# Tuning a nanobody against an Amnibacterium metalloprotease

Our target is an Amnibacterium metalloprotease, or possibly one domain of it: MSVLRVVVTRSGGFAGLTATTEVDDPDEAERITEAVHRAAGSPAGNRRDDFVYEFTIVTTTETEHVELTGAQVPAEVRARLR

Our starting binder is a nanobody of 124 residues: QVQLVESVGGLVQPGDSLRLSCAASGPTFGSLSFAWFRQVPGKEREFVSHITRLGFPIYADSVEGRFTISRDSAKRTVYLQMNTLAPEDTAAYYCAASSAKIVRIFRPESYDSWGQGTLVTVSS

Here is the predicted structure of the unmutated complex.
Amino acid sequence: MSVLRVVVTRSGGFAGLTATTEVDDPDEAERITEAVHRAAGSPAGNRRDDFVYEFTIVTTTETEHVELTGAQVPAEVRARLR
Amino acid sequence: QVQLVESVGGLVQPGDSLRLSCAASGPTFGSLSFAWFRQVPGKEREFVSHITRLGFPIYADSVEGRFTISRDSAKRTVYLQMNTLAPEDTAAYYCAASSAKIVRIFRPESYDSWGQGTLVTVSS
């Protein structure tokens, strides 16, 4: 099963605005997916507040939606959303 | 558990538009993602569209460009705008919701609440 792309949506913060970016590079998308799955497996201690991140992970066989809090989000994802 | 009620569907002609609504009762609307599925008798439920908690829409290839999913937090309602309807769109349409943080969007099993369904018939 190969990751084809990842779409990341961030909501919250000042004024409650949303931002979306798409990761189309397969190697980057796969790295992000692995980091997101690891982060989702660690449910404790994510009461920081402010941002909610949604990941739409498109693979050859599935489309998966994962929600993370800002505290759980990998650094490379933050860089993509400026 | 959220309670979901679809609007009345209808009988339309090819090329017509129809808008379905799904009213969600319960205190957790903002924490839910939603989907529409459809089913023809004798077949399994087919994914139509999903809208994430943050409002990002996802569509099945067969409806992309013709259908639009949206949500309205003030009215606690999810909509499916169906344009350019064709006979193959004839089905019972079901609203579904998930409170899960990980959702396999195309899988009915990822959704923990379902409406009773509403019939849309597009004449052939």
């Amino acid at each position: 099963m190969s990751v084809l792309r990842v779409v990341v949506t961030r909501s919250g913060g000042f004024a409650g605005l949303t931002a979306t970016t798409e990761v189309d590079d397969p190697d980057e998308a796969e790295r992000i997916t692995e980091a997101v799955h690891r982060a989702a497996g660690s449910p404790a201690g994510n009461r920081r507040d402010d941002f909610v991140y949604e990941f739409t992970i498109v693979t050859t066989t599935e489309t998966e939606h994962v929600e993370l809090t800002g505290a759980q989000v990998p650094a490379e994802v933050r860089a993509r959303l400026r | 558990q959220v309670q979901l009620v679809e609007s009345v569907g209808g009988l339309v002609q090819p090329g017509d538009s129809l808008r379905l609504s799904c009213a969600a009762s319960g205190p957790t609307f903002g924490s839910l993602s939603f989907a529409w599925f459809r089913q023809v008798p004798g077949k399994e439920r087919e994914f139509v569209s999903h809208i994430t908690r943050l409002g990002f829409p996802i569509y099945a290839d067969s409806v992309e460009g013709r259908f639009t999913i949206s949500r309205d937090s003030a009215k606690r309602t999810v909509y499916l705008q169906m344009n350019t309807l064709a006979p193959e769109d004839t089905a019972a349409y079901y609203c579904a919701a998930s409170s899960a943080k990980i959702v396999r969007i195309f899988r009915p099993e990822s959704y923990d609440s379902w409406g009773q369904g509403t019939l849309v018939t597009v004449s052939s």

The site is mostly beta strand, and it is acidic. The binder's CDR3 loop pairs its backbone with the target's Thr63, His65 and Glu67, while its arginines reach the target's Glu62 and Glu64. CDR2 lies over the target's Val7, Thr9, Ser11, Val52, Glu54 and Thr56. Numbering is sequential along each chain, with no antibody scheme.

Every structure and outcome here is a computed prediction, untested by experiment. Each candidate makes replacements in the baseline, our best binder so far, and is compared with it.

## Ile58Val + Val103Ile

With Ile58Val + Val103Ile, the binder is predicted to outperform the baseline. Both replacements carry forward. In CDR3, Ile103 keeps valine's backbone hydrogen bond and packing with the target's His65. In CDR2, the shorter Val58 only grazes the target's Thr56, which the binder's Phe56 now rests against. The binder's Lys101 also settles onto the target's Glu67. The fit may be snugger, though we cannot credit either replacement alone.

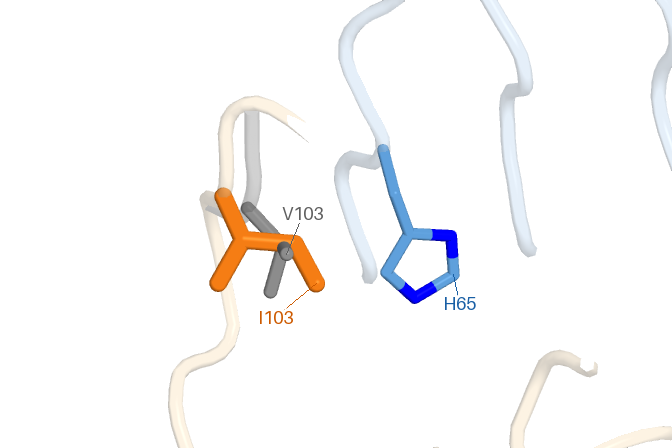
Val103Ile beside the target's His65, with the old side chain gray, the new one orange and target residues blue. In every panel, a dashed line is a polar contact in that particular model; the text counts only contacts that most of the models share.

## Leu54Arg + Lys101Arg

For Leu54Arg + Lys101Arg, the prediction is a regression, with no reliable placement of the binder. In the baseline, Leu54 lies against the target's Thr9, Ser11 and Glu54, and Lys101 forms a salt bridge with the target's Glu67. Arginine offers a suitable charge, but its bulk may fit poorly at either position.

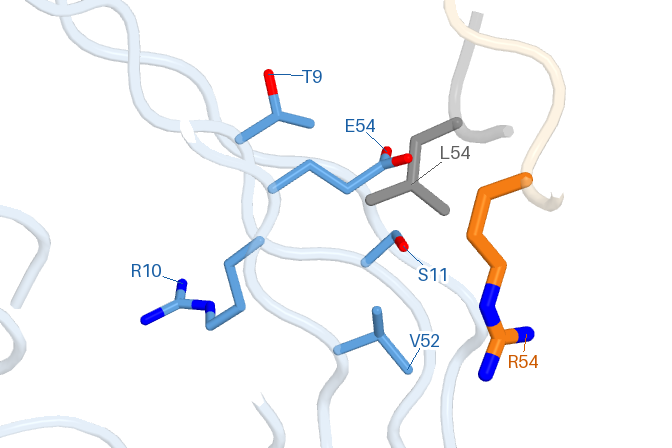
Leu54Arg with the target's Thr9, Ser11, Val52 and Glu54.

## Phe56Ile + Val58Ala + Ile103Ala + Phe106Trp

In the presence of Phe56Ile + Val58Ala + Ile103Ala + Phe106Trp, predicted binding is greatly diminished and the pose is uncertain. Smaller side chains replace those covering the target's Val7, Thr56 and His65, while a larger ring replaces the one on its Thr63. Lost packing or crowding could be responsible.

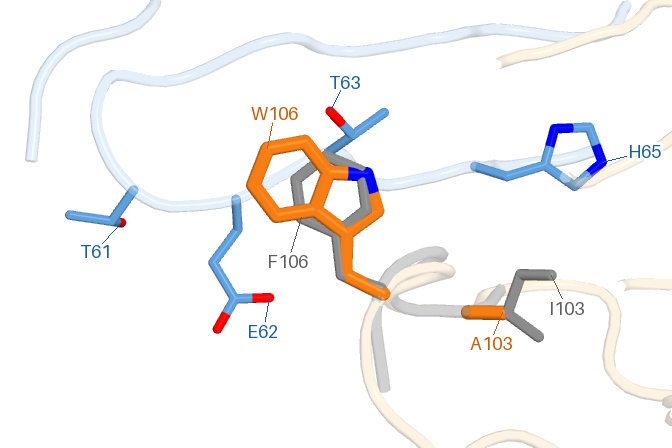
Ile103Ala + Phe106Trp with the target's Glu62, Thr63 and His65.

## Arg104His

The computed outlook for Arg104His is strongly negative, and no dependable pose emerges. In this baseline, Arg104 only brushes the target's Glu62, Thr63 and Glu64. Histidine is shorter and mostly neutral, but such light contacts do not explain so large a loss.

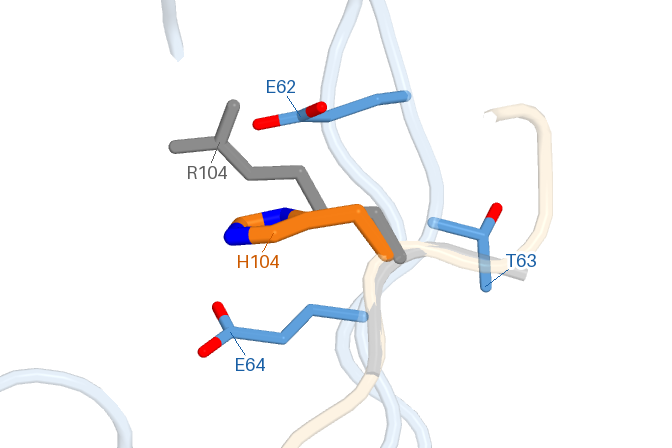
Arg104His with the target's Glu62, Thr63 and Glu64.

## Thr52Asn + Leu54Asn

With Thr52Asn + Leu54Asn, the binder is predicted to fall far short of the baseline, and its position is unresolved. The original Thr52 hydrogen bonds to the target's Glu54 and touches its His65, while Leu54 covers the neighboring strand. Asparagine's planar amide may lack suitable partners at one or both positions.

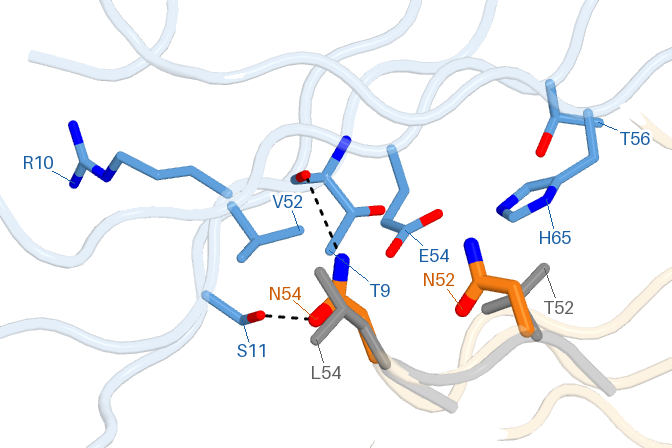
Thr52Asn + Leu54Asn with the target's Thr9, Ser11, Glu54 and His65.

## Ile103Leu + Arg104His

For Ile103Leu + Arg104His, the prediction is essentially no change, so the baseline stays. Leu103 preserves the backbone bond and packing with the target's His65, and His104 leans on the target's Glu64. The same histidine fared badly alone, so its effect appears to depend on its neighbor.

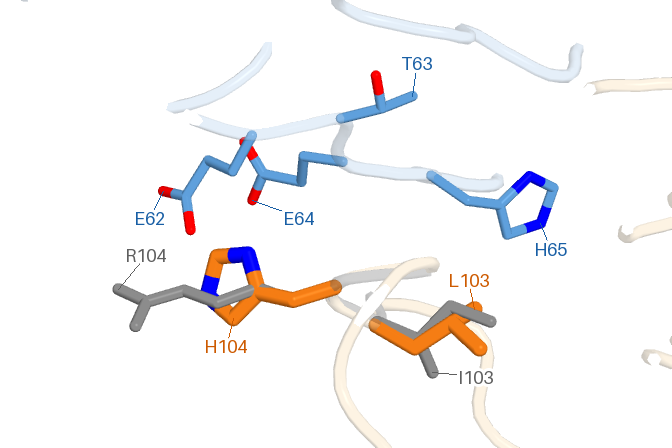
Ile103Leu + Arg104His with the target's Glu62 through His65.

## Thr52Ser

With Thr52Ser, predicted binding is enhanced, and this candidate becomes the baseline. Serine keeps the hydrogen bond to the target's Glu54 but gives up threonine's packing on Glu54 and His65. Elsewhere, the binder's Arg104 comes to rest on the target's Glu62. Removing the branching methyl group may let the loops settle more comfortably.

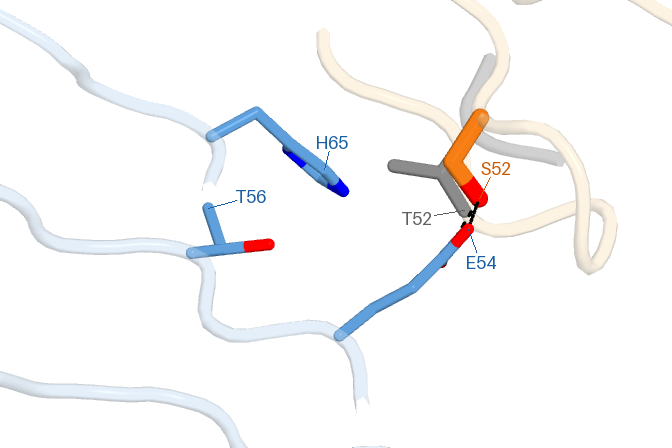
Thr52Ser with the target's Glu54, Thr56 and His65.

## Phe56Gln + Arg104His

The computed outlook for Phe56Gln + Arg104His is negative. The binder's Phe56 covers the target's Val7 and Thr56, whereas glutamine touches Thr9 instead. His104 lies against the target's Glu64, abandoning arginine's salt bridge to Glu62. Losing either the aromatic cover or the charge pair could account for the decline.

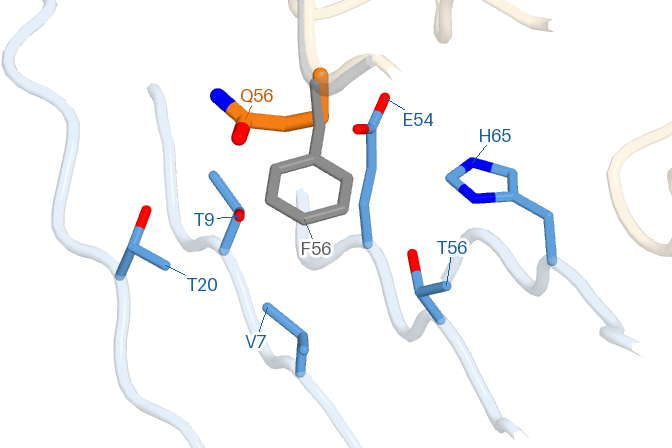
Phe56Gln with the target's Val7, Thr9 and Thr56.

## Arg104Leu + Arg107Tyr

With Arg104Leu + Arg107Tyr, the binder is predicted to underperform badly and cannot be placed with confidence. Both arginines form salt bridges with the target's Glu62 in the baseline. Neither new side chain is charged, so that acid plausibly goes without a partner.

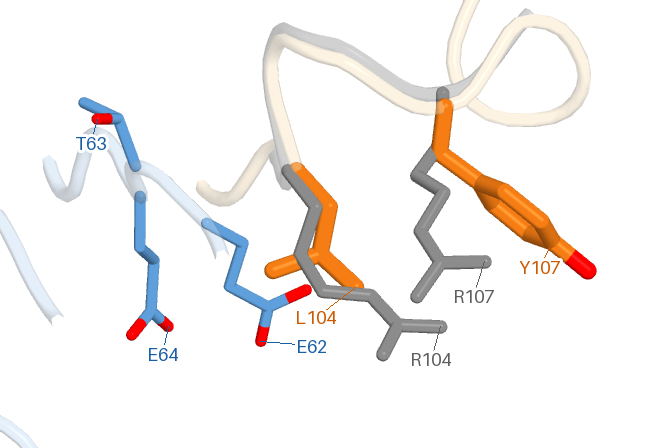
Arg104Leu + Arg107Tyr with the target's Glu62, Thr63 and Glu64.

## Ser52Thr + Lys101Arg + Ile103Val + Arg104Gly

For Ser52Thr + Lys101Arg + Ile103Val + Arg104Gly, the prediction is a large regression with an unreliable pose. This undoes two retained replacements and changes the lysine paired with the target's Glu67. Glycine also removes a salt bridge to the target's Glu62 and may loosen the CDR3 strand. We cannot separate these effects.

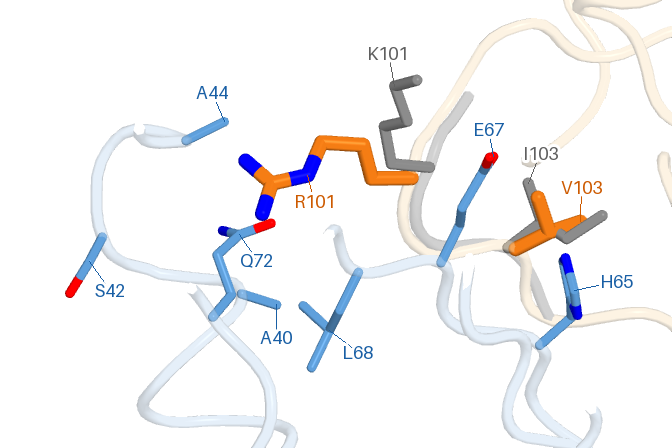
Lys101Arg + Ile103Val with the target's His65, Glu67 and Leu68.

## Arg53Tyr + Arg104Thr + Ile105Val + Phe106Ile

Given Arg53Tyr + Arg104Thr + Ile105Val + Phe106Ile, predicted binding drops sharply, and the binding mode is unclear. The departing arginines pair with the target's Glu67 and Glu62, while Ile105 and Phe106 cover its Thr63. Removing positive charge and trimming hydrophobic contact may both contribute.

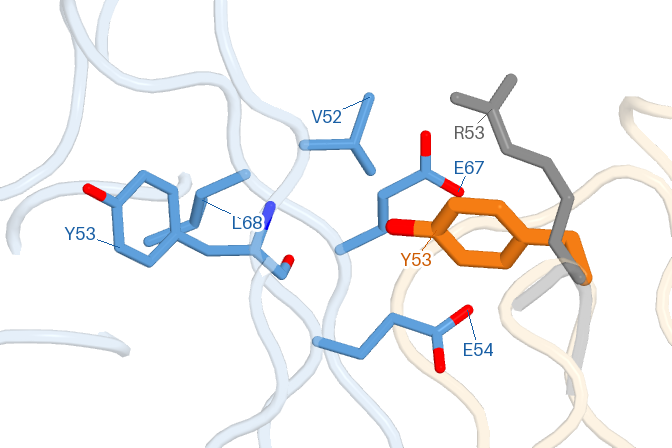
Arg53Tyr, overlaid on the baseline's pose, with the target's Val52, Glu54 and Glu67.

## Ser33Lys + Leu54Ala

The computed outlook for Ser33Lys + Leu54Ala is strongly positive, and we have a new baseline. In CDR1, Ser33 makes no lasting contact, but lysine reaches the target's His65 and forms a salt bridge with its Glu67. Ala54 sheds leucine's packing yet keeps the backbone hydrogen bond to the target's Glu54. The binder's Ile105 also picks up the target's Glu64. The new charge pair is an appealing explanation, although alanine may help by making room.

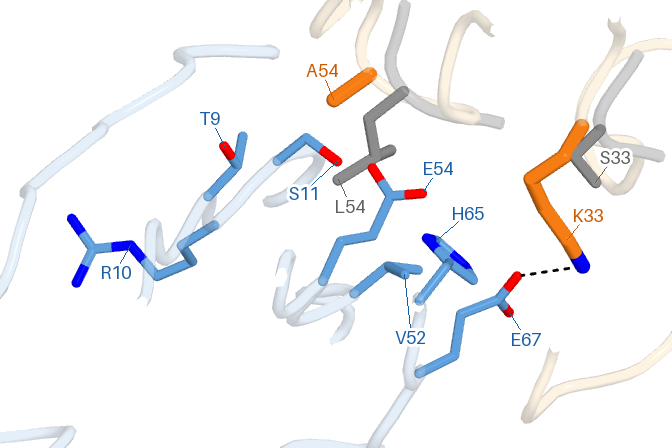
Ser33Lys + Leu54Ala with the target's Thr9, Glu54, His65 and Glu67.

## Lys33Ser + Ser52Thr

With Lys33Ser + Ser52Thr, the binder is predicted to perform far below the baseline. Ser33 loses lysine's hold on the target's His65 and Glu67, while Thr52 keeps the bond to its Glu54 and touches His65 again. The binder's Arg53 and Ile105 slip off the target's Val52 and Glu64, respectively. This supports a role for Lys33, but threonine has already fared worse than serine and may share the blame.

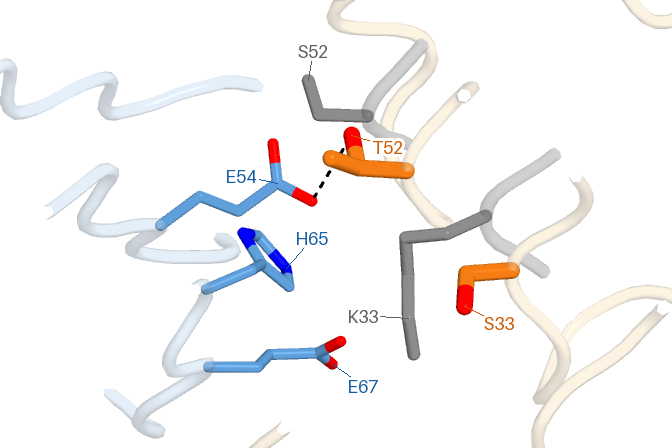
Lys33Ser + Ser52Thr with the target's Glu54, His65 and Glu67.

## Gly30Ser + Ser52Glu + Phe106Glu + Arg107Gln

For Gly30Ser + Ser52Glu + Phe106Glu + Arg107Gln, the prediction is an improvement, and all four carry forward. Glu52 trades serine's bond to the target's Glu54 for one to its Thr9, despite sitting close to Glu54's like charge. The binder's Ala54 now touches that threonine too.

Where Phe106 simply rests on the target's Thr63, Glu106 hydrogen bonds to both its side chain and backbone, and also lies against Glu62. Gln107 gives up arginine's salt bridge to the target's Glu62, and position 30 has no steady contact before or after. The new hydrogen bonds may outweigh the electrostatic costs.

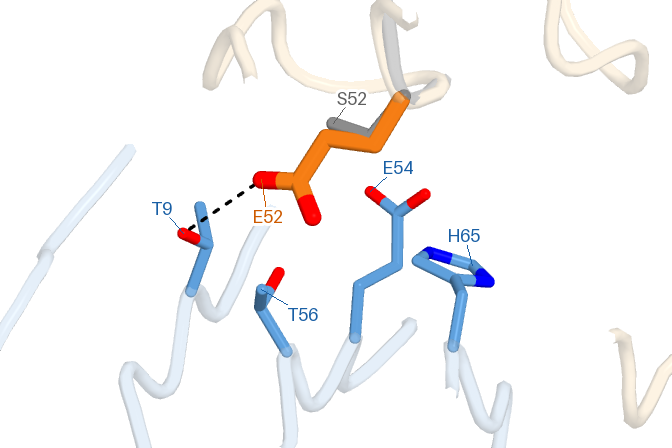
Ser52Glu with the target's Thr9, Glu54, Thr56 and His65.

## Glu52Asp + Glu106Tyr

Under Glu52Asp + Glu106Tyr, predicted binding is much diminished. The shorter Asp52 loses the bond to the target's Thr9 but stays near its Glu54, apparently keeping the repulsion without the reward. Tyr106 still bonds to the target's Thr63 side chain but misses its backbone. Either loss could matter.

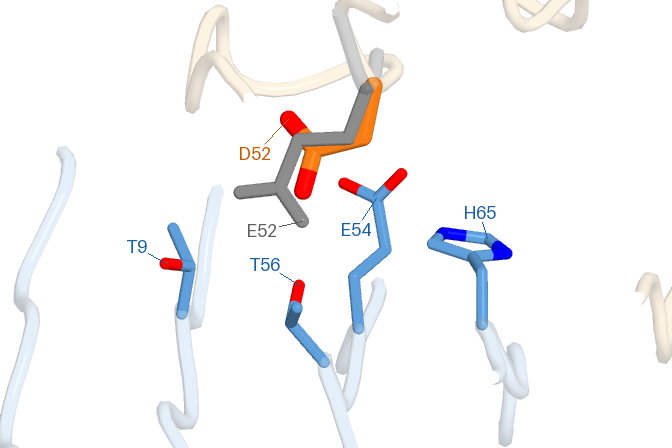
Glu52Asp with the target's Thr9, Glu54 and His65.

## Arg53Tyr + Ile102Thr + Ile103Thr + Glu106Asp

The computed outlook for Arg53Tyr + Ile102Thr + Ile103Thr + Glu106Asp is strongly negative, with no trustworthy pose. Tyrosine cannot replace arginine's salt bridge to the target's Glu67. The threonines offer less hydrophobic surface than the isoleucines lying on the target's Glu64, His65 and Val66, and aspartate may fall short of its Thr63.

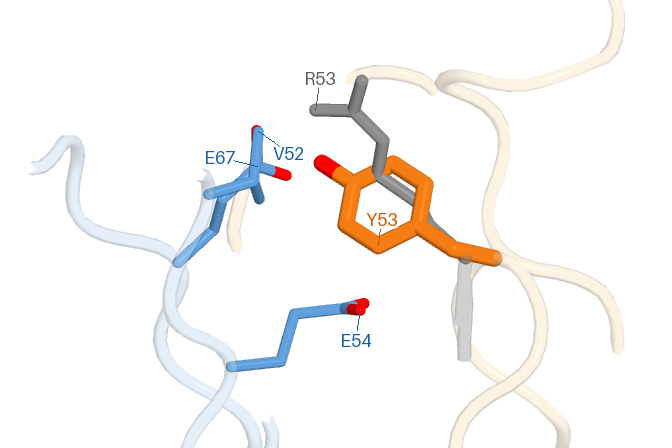
Arg53Tyr, overlaid on the baseline's pose, beside the target's Val52, Glu54 and Glu67.

## Arg53His + Lys101His

With Arg53His + Lys101His, the binder is predicted to trail the baseline by a wide margin. Both histidines retain their backbone hydrogen bonds, to the target's Glu54 and Glu67 respectively. However, both lose their salt bridges and packing with Glu67, and His53 also leaves the target's Val52. Backbone pairing apparently cannot make up for long, charged side chains.

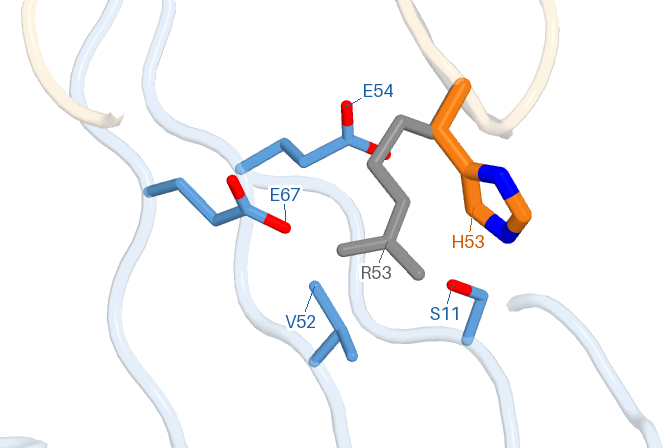
Arg53His with the target's Val52, Glu54 and Glu67.

## Ile105Arg + Glu106Asp

For Ile105Arg + Glu106Asp, the prediction is a steep regression, and the pose is in doubt. Ile105 pairs its backbone with the target's Thr63 and nestles against Thr63 and His65, a spot that may not suit a long, charged arginine. The shorter Asp106 may again miss glutamate's hydrogen bonds.

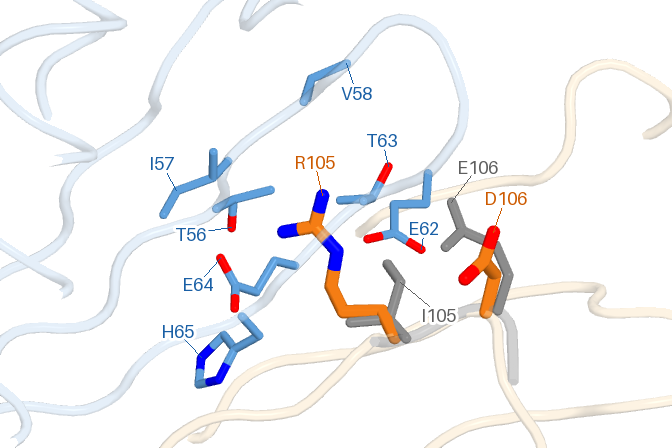
Ile105Arg + Glu106Asp, overlaid on the baseline's pose, with the target's Glu62, Thr63 and His65.

## What this target wants

Our best design carries Gly30Ser + Ser33Lys + Thr52Glu + Leu54Ala + Ile58Val + Val103Ile + Phe106Glu + Arg107Gln. It is predicted to bind far better than the start, through a confidently modelled interface.

Its sequence is: QVQLVESVGGLVQPGDSLRLSCAASGPTFSSLKFAWFRQVPGKEREFVSHIERAGFPVYADSVEGRFTISRDSAKRTVYLQMNTLAPEDTAAYYCAASSAKIIRIEQPESYDSWGQGTLVTVSS

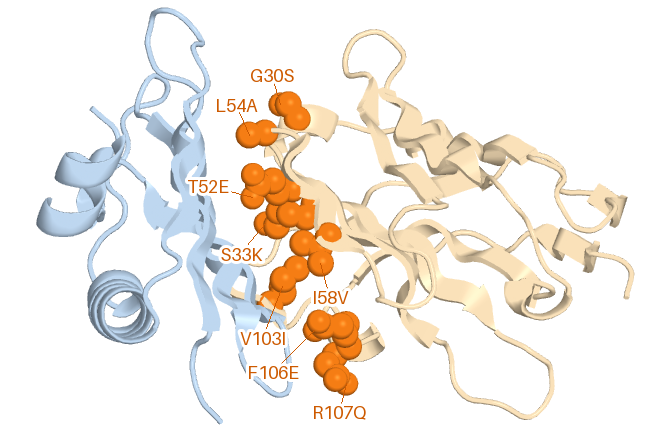
The whole final complex, with the target pale blue, the binder pale orange and side chains that differ from the start as orange spheres.

The predictions favor a CDR3 that pairs with the target's strand from Thr63 to Glu67 through binder positions 101, 103 and 105. They favor substantial aliphatic side chains at 102, 103 and 105, and phenylalanine at 56 over the target's Val7 and Thr56. Binder position 54 can be as small as alanine while keeping its backbone bond.

They also favor long, positive side chains: the binder's Lys33, Arg53 and Lys101 around the target's Glu67, and Arg104 beside its Glu62. Glutamate fits at binder positions 52 and 106, where it can hydrogen bond to the target's Thr9 and Thr63.

The modelled results argue against shortening those glutamates, neutralizing the binder's partners for Glu67, putting arginine at 54, 101 or 105, or making its packing side chains polar. Most of this evidence comes from combined replacements, so the overall pattern is firmer than the case for any one residue.